Student: What surface does this nanobody cover on its target, a DUF2384 domain-containing protein from an unclassified Rhodanobacter?

The target sequence is: MGSSIESRRDEAIPSLPADERQAVFRAALRIERDPREATGWYLHTRIAELDDLTAAQLVACGRAAEVMRFLEAVCSGARD

The starting nanobody is: QVQLQESGGGLEQPGGSLRLSCATSGVLSDFLNLGWYRQAPGKQRELVATFPLNDIPFYADFVEGRFTISRDNAKNTVYLQMNGLRPEDTAVYYCHAQRLDDETDPLIDYWGQGTQVTVSS

Backbone model:
Amino acid sequence: MGSSIESRRDEAIPSLPADERQAVFRAALRIERDPREATGWYLHTRIAELDDLTAAQLVACGRAAEVMRFLEAVCSGARD
Amino acid sequence: QVQLQESGGGLEQPGGSLRLSCATSGVLSDFLNLGWYRQAPGKQRELVATFPLNDIPFYADFVEGRFTISRDNAKNTVYLQMNGLRPEDTAVYYCHAQRLDDETDPLIDYWGQGTQVTVSS
Repeated sequence: MGSSIESRRDEAIPSLPADERQAVFRAALRIERDPREATGWYLHTRIAELDDLTAAQLVACGRAAEVMRFLEAVCSGARD
Repeated sequence: QVQLQESGGGLEQPGGSLRLSCATSGVLSDFLNLGWYRQAPGKQRELVATFPLNDIPFYADFVEGRFTISRDNAKNTVYLQMNGLRPEDTAVYYCHAQRLDDETDPLIDYWGQGTQVTVSS
């Protein structure tokens, strides 16, 4: 873990899927290179294929892997 | 570095209420998302509520309308109003915030130390 994410306290902090959240957001950034647009998508855009939940909501509910698969499919199609 | 500090936990009876507070050292409107998570002993941490910037809150199903997340931007404080408390709500409650950063990790998570909520059985 890098120093920028060590603002949390010691081992008392529960195990969290920080790497999953970062991975989803980084995947979104590969599709939308503008961080403000990627942020808007992450927080506000509902994904019809995934229960009309936003990426942020899916990640918070432990469903980040589904978002990653969705983005990988979009990225593959977008390259066409 | 952003600091999050929870308070307001304690011991309550079933059906009782508590209001958790999370003071932040940063400007509250700079966070993309704010939230509360909880973790009971021996269980995985789970979402309670999130409050994205410029959008409505989202709640886990188990909340069943009993809890309300809110924010006071002037005080840089996030709240969780907990009503209708049940023994299964017993857990450590953690404040969570996310901020956009442009260095090495563009999405940074911050966590508080947690505040214990105990509801007697």

Tutor: A largely helical face, including target R21, Q22, F25, Y42, L43 and H44. Numbering is sequential along each chain, not an antibody scheme. All structures and binding effects here are a prediction model's estimates, not measurements.

Student: What does L32V/H96E/D105L do? In CDR1, L32 touches target T39 and L43; in CDR3, H96 grazes target R21 and D105 meets Q22.

Tutor: It is expected to enhance affinity and becomes the current lead. The binder shifts: V32 keeps only L43, E96 forms a salt bridge with R21, and L105 reaches target L29 and P35. Charge pairing and hydrophobic contact may both help.

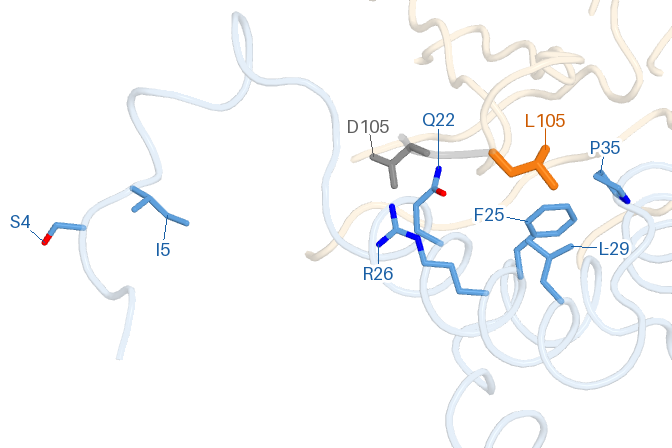
D105L near target Q22, L29 and P35, with the old side chain gray, the new orange and the target blue. Here and below, any dashes link polar atoms that lie close in one sampled model; a bond that most other predictions lack is treated as absent in the text.

Student: And L105V/P106Y? L105 rests on target L29 and P35, and P106 on Q22.

Tutor: This better predicted binder takes over as the current lead. After another shift, V105 and binder L100 both gain target F25, while Y106 stays against Q22. CDR3 may sit more snugly, though neither swap can be credited separately.

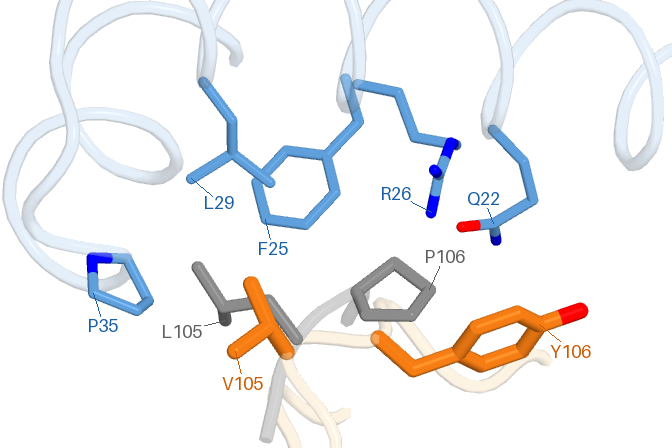
L105V/P106Y beside target Q22, F25, L29 and P35.

Student: CDR3's Q98 lies against target R21. What about Q98E?

Tutor: It is predicted to strengthen binding and is carried forward. E98 keeps the contact and adds a salt bridge, so a similarly shaped, negative side chain probably suits the arginine.

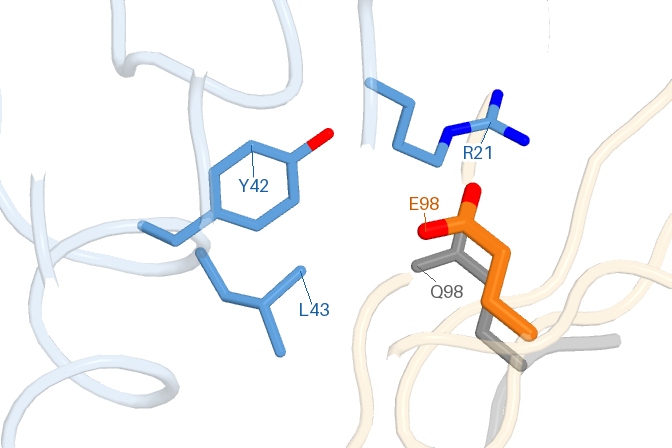
Q98E with target R21, Y42 and L43.

Student: Then E98D/L107T? E98 has that bridge; CDR3's L107 touches target R21, F25 and Y42, and its backbone hydrogen-bonds to Q22.

Tutor: The mutant is predicted to bind far worse. It has no reliable placement, leaving me to guess that aspartate reaches less well or threonine covers the aromatic rings poorly.

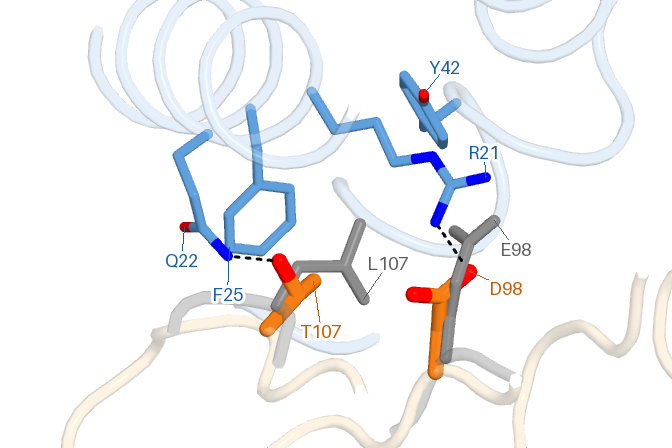
E98D/L107T near target R21, Q22, F25 and Y42.

Student: How does F58H/Y106F fare? CDR2's F58 contacts the target's L53, Q57 and C61, and Y106 now touches its Q22 and R26.

Tutor: It is predicted to be severely damaging, and the binding arrangement becomes uncertain. Histidine is more polar and may suit F58's patch badly, but this pair cannot assign blame.

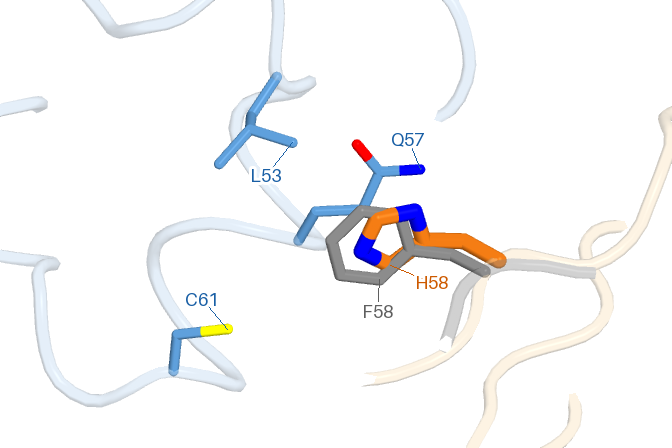
F58H beside target L53, Q57 and C61.

Student: What about L53Q/D55Q in CDR2? The binder's L53 brushes target H44, which D55 touches and hydrogen-bonds.

Tutor: Expect sharply reduced affinity. Q55 keeps both interactions and Q53 has no consistent partner, while E98 loosens against target R21 and V105 leaves P35. The local contacts hardly explain such a loss.

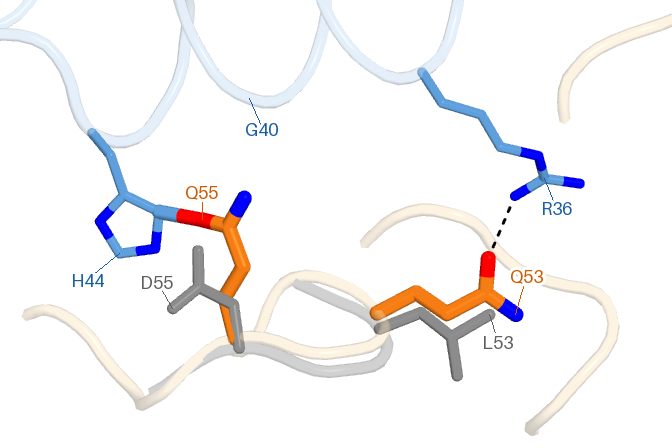
L53Q/D55Q near target R36, G40 and H44, with the old binder laid onto the new pose.

Student: And D55N/L107I? D55 bonds to target H44, and L107 sits among R21, F25 and Y42.

Tutor: It is a much poorer predicted binder, with no trustworthy pose. Both swaps look conservative, but lost charge at 55 or altered branching at 107 could matter.

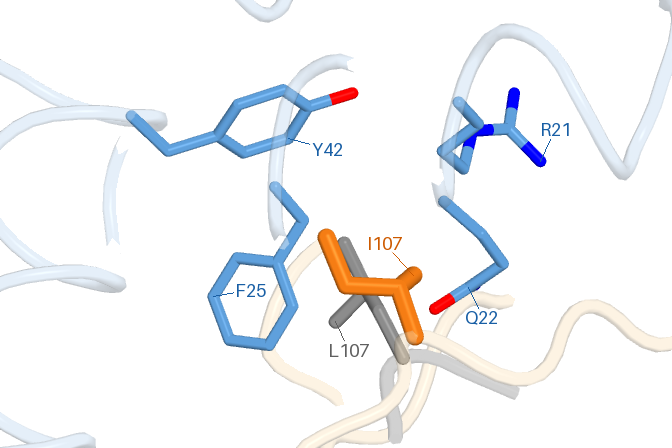
L107I near target R21, F25 and Y42, with the mutant laid onto the earlier pose.

Student: What happens with T50K/L107A? CDR2's T50 only skims target A60, and L107 has those same neighbors.

Tutor: Binding is predicted to weaken greatly, again without a dependable arrangement. Alanine removes most of leucine's hydrophobic surface, and a long, charged lysine may be hard to accommodate.

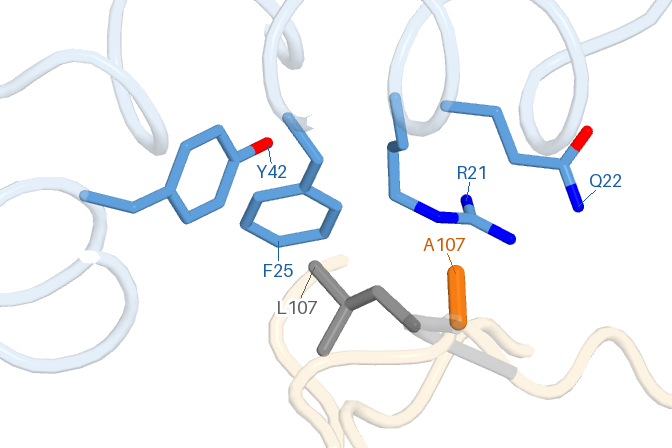
L107A with target R21, Q22, F25 and Y42.

Student: Consider D55E/F58L/E98N. D55 bonds to target H44, F58 covers the patch around C61, and E98 pairs with R21.

Tutor: That is predicted to be very damaging. The binder moves: E55 has no stable contact, L58 ends up on H44, and N98 scarcely reaches R21. Giving up several anchors together probably explains it.

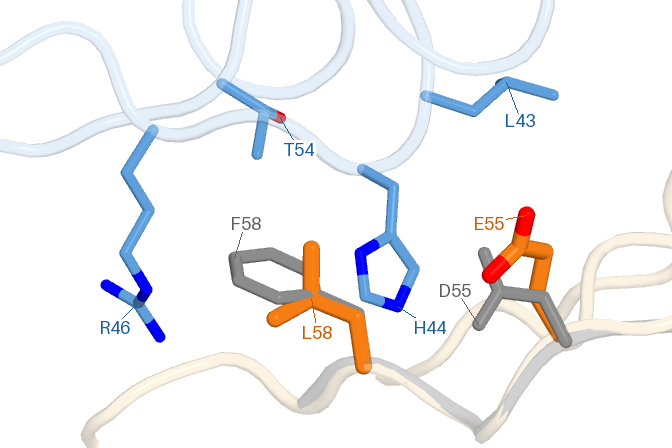
D55E/F58L near target L43, H44 and R46, with the old binder laid onto the new pose.

Student: What of V32L/D55G? V32 currently touches target T39 and L43, and D55 still bonds to H44.

Tutor: It is predicted to be advantageous and becomes the current lead. L32 touches just T39. G55 hardly meets H44, but binder P52 now rests on that histidine and the backbone of binder L53 hydrogen-bonds to it. Glycine may let CDR2 settle closer, though the restored leucine could contribute.

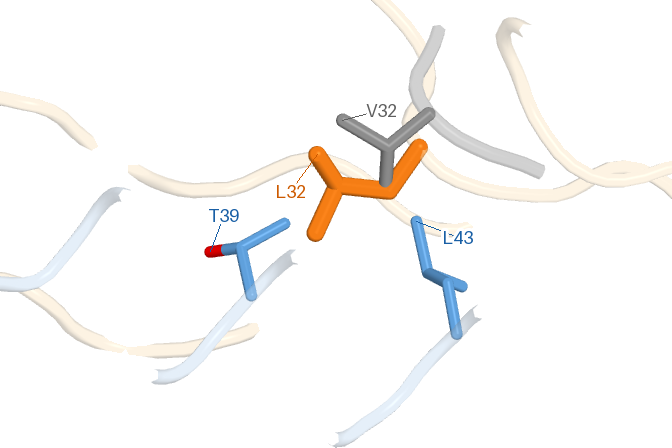
V32L beside target T39 and L43.

Student: With L32 against target T39, what does L32Y do?

Tutor: It is expected to reduce affinity substantially. Y32 adds target L43, but CDR3 loses V105's backbone bond to target R26, Y106's contact with R26 and L107's with Y42. The bulky ring may push the binder off its preferred fit.

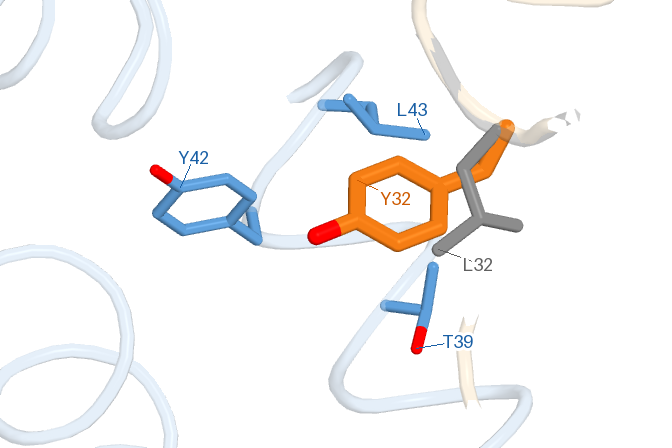
L32Y near target T39, Y42 and L43, with the old binder laid onto the new pose.

Student: And Y106P? The tyrosine lies along target Q22 and R26.

Tutor: This reversion is predicted to bind much worse. Proline touches both residues too, but neighboring V105 loses its backbone bond to R26. Proline's rigid ring may constrain the loop, and it offers less surface.

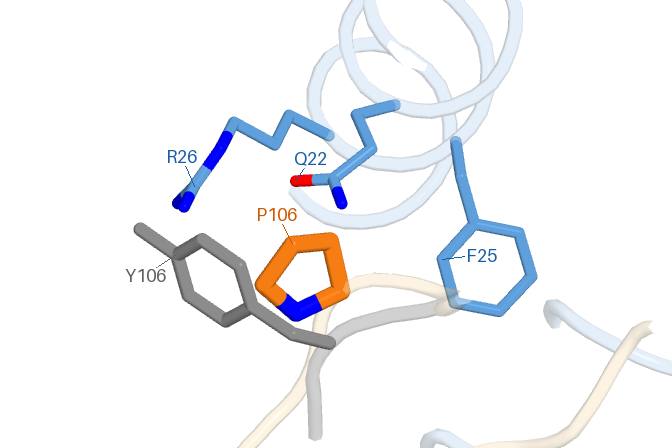
Y106P beside target Q22, F25 and R26, with the old binder laid onto the new pose.

Student: CDR1's N33 touches target L43. How about N33S?

Tutor: It is a poorer predicted binder. S33 makes no lasting target contact, presumably because serine is too short.

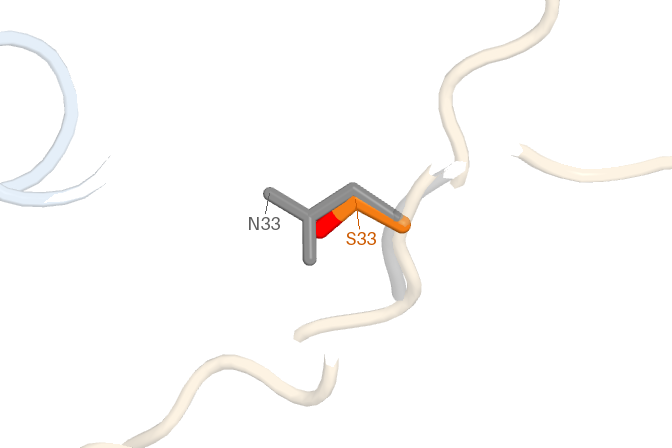
N33S, with the old binder laid onto the new pose and no target residue close enough to draw.

Student: What about E98W/V105T? E98 bridges to target R21; V105 touches L29 and P35 and bonds through its backbone to R26.

Tutor: The mutant is predicted to bind better, making it the current lead. W98 spreads across target R21, Y42 and L43. T105 gives up L29 but adds a second hydrogen bond to R26. Binder E98 and D109 no longer bridge to R21, though E96 does. Broad aromatic contact and the new hydroxyl may together outweigh those losses.

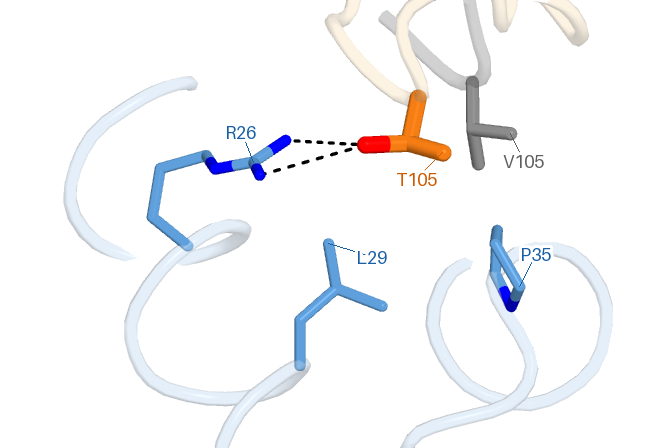
V105T near target R26, L29 and P35, with the old binder laid onto the new pose.

Student: Then T105L/Y106V? T105 bonds twice to target R26 and touches P35, while Y106 meets Q22 and R26.

Tutor: It is predicted to weaken binding. L105 touches L29 and P35, but its backbone bonds to Q22 instead, and V106 only grazes Q22. Letting go of R26 is a plausible cause.

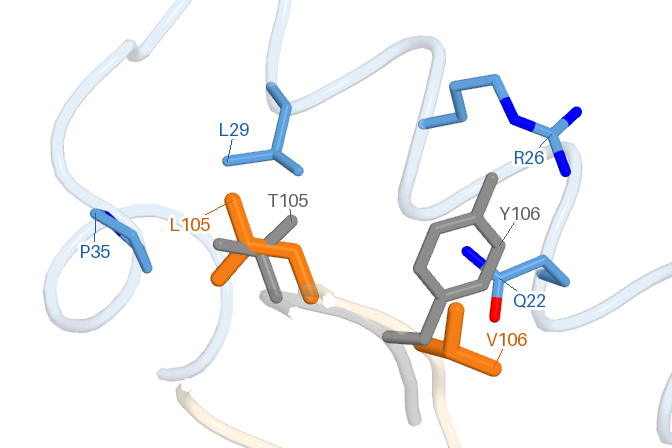
T105L/Y106V with target Q22, R26, L29 and P35.

Student: And W98L/D109S? W98 spans target R21, Y42 and L43, and CDR3's D109 touches A18.

Tutor: Affinity is expected to fall steeply. S109 hydrogen-bonds to R21, but L98 retains only R21, and framework Y37 leaves target P17. Leucine probably cannot cover tryptophan's area, although losing aspartate's charge may also count.

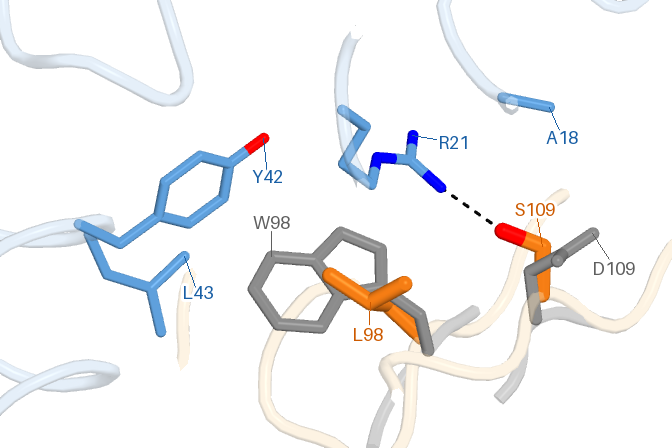
W98L/D109S near target A18, R21, Y42 and L43.

Student: What does Y106F do alone, given tyrosine's contacts with target Q22 and R26?

Tutor: It is predicted to be tolerated, with about equal binding, so the current lead keeps tyrosine. F106 holds both contacts, suggesting that the ring matters more than the hydroxyl. That also points toward F58H as the problem in the earlier pair, though the background differed.

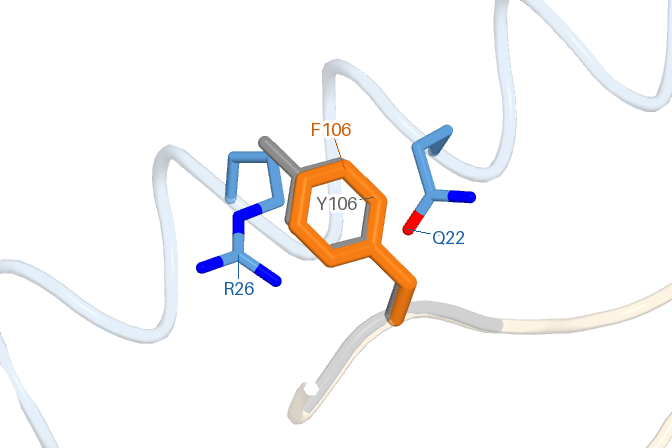
Y106F beside target Q22 and R26.

Student: How about W98G/L107S? W98 covers target R21, Y42 and L43; L107 touches R21 and F25, with its backbone bonded to Q22.

Tutor: It is predicted to be highly damaging, and no convincing pose emerges. Removing both large side chains probably strips the center of the interface.

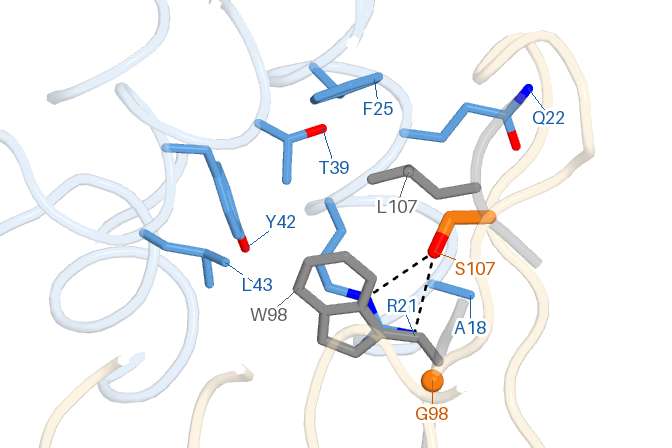
W98G/L107S among target R21, F25, Y42 and L43.

Student: Which design is best overall?

Tutor: The lead produced by E98W/V105T. It carries D55G/H96E/Q98W/D105T/P106Y relative to the start and is a far better predicted binder, with a confidently modelled interface.

Its sequence is: QVQLQESGGGLEQPGGSLRLSCATSGVLSDFLNLGWYRQAPGKQRELVATFPLNGIPFYADFVEGRFTISRDNAKNTVYLQMNGLRPEDTAVYYCEAWRLDDETTYLIDYWGQGTQVTVSS

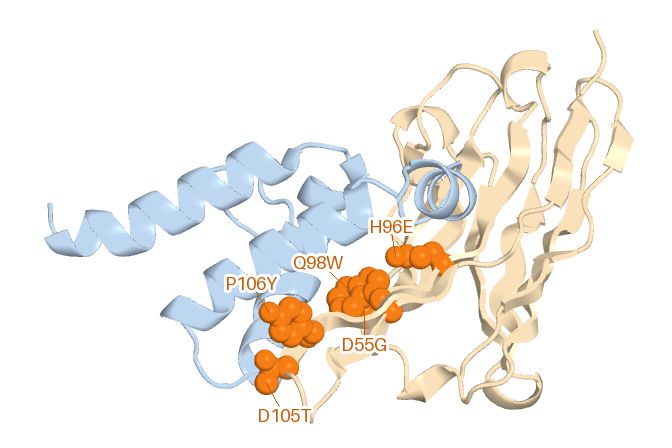
The final complex, with the target pale blue, the binder pale orange and side chains that differ from the start as orange spheres.

Student: So what does this target want from a binder?

Tutor: The predictions favor an interface carried mainly by CDR3. Around target R21, they favor an acid at binder 96, tryptophan at 98 extending to Y42 and L43, and leucine at 107 extending to F25. Near target R26, they favor threonine's hydrogen bonds at 105 and an aromatic ring at 106. Binder L100 covers target F25, P35 and T39, and D102 pairs with R36, though neither is varied.

Outside CDR3, they favor phenylalanine at 58 against target L53, Q57 and C61, asparagine over serine at 33, and glycine at 55 together with leucine at 32. They disfavor tyrosine at 32, proline at 106 and mutants that shrink W98. Every mutant replacing L107 or F58 is predicted to bind far worse, so both are best kept, although those swaps always come with others.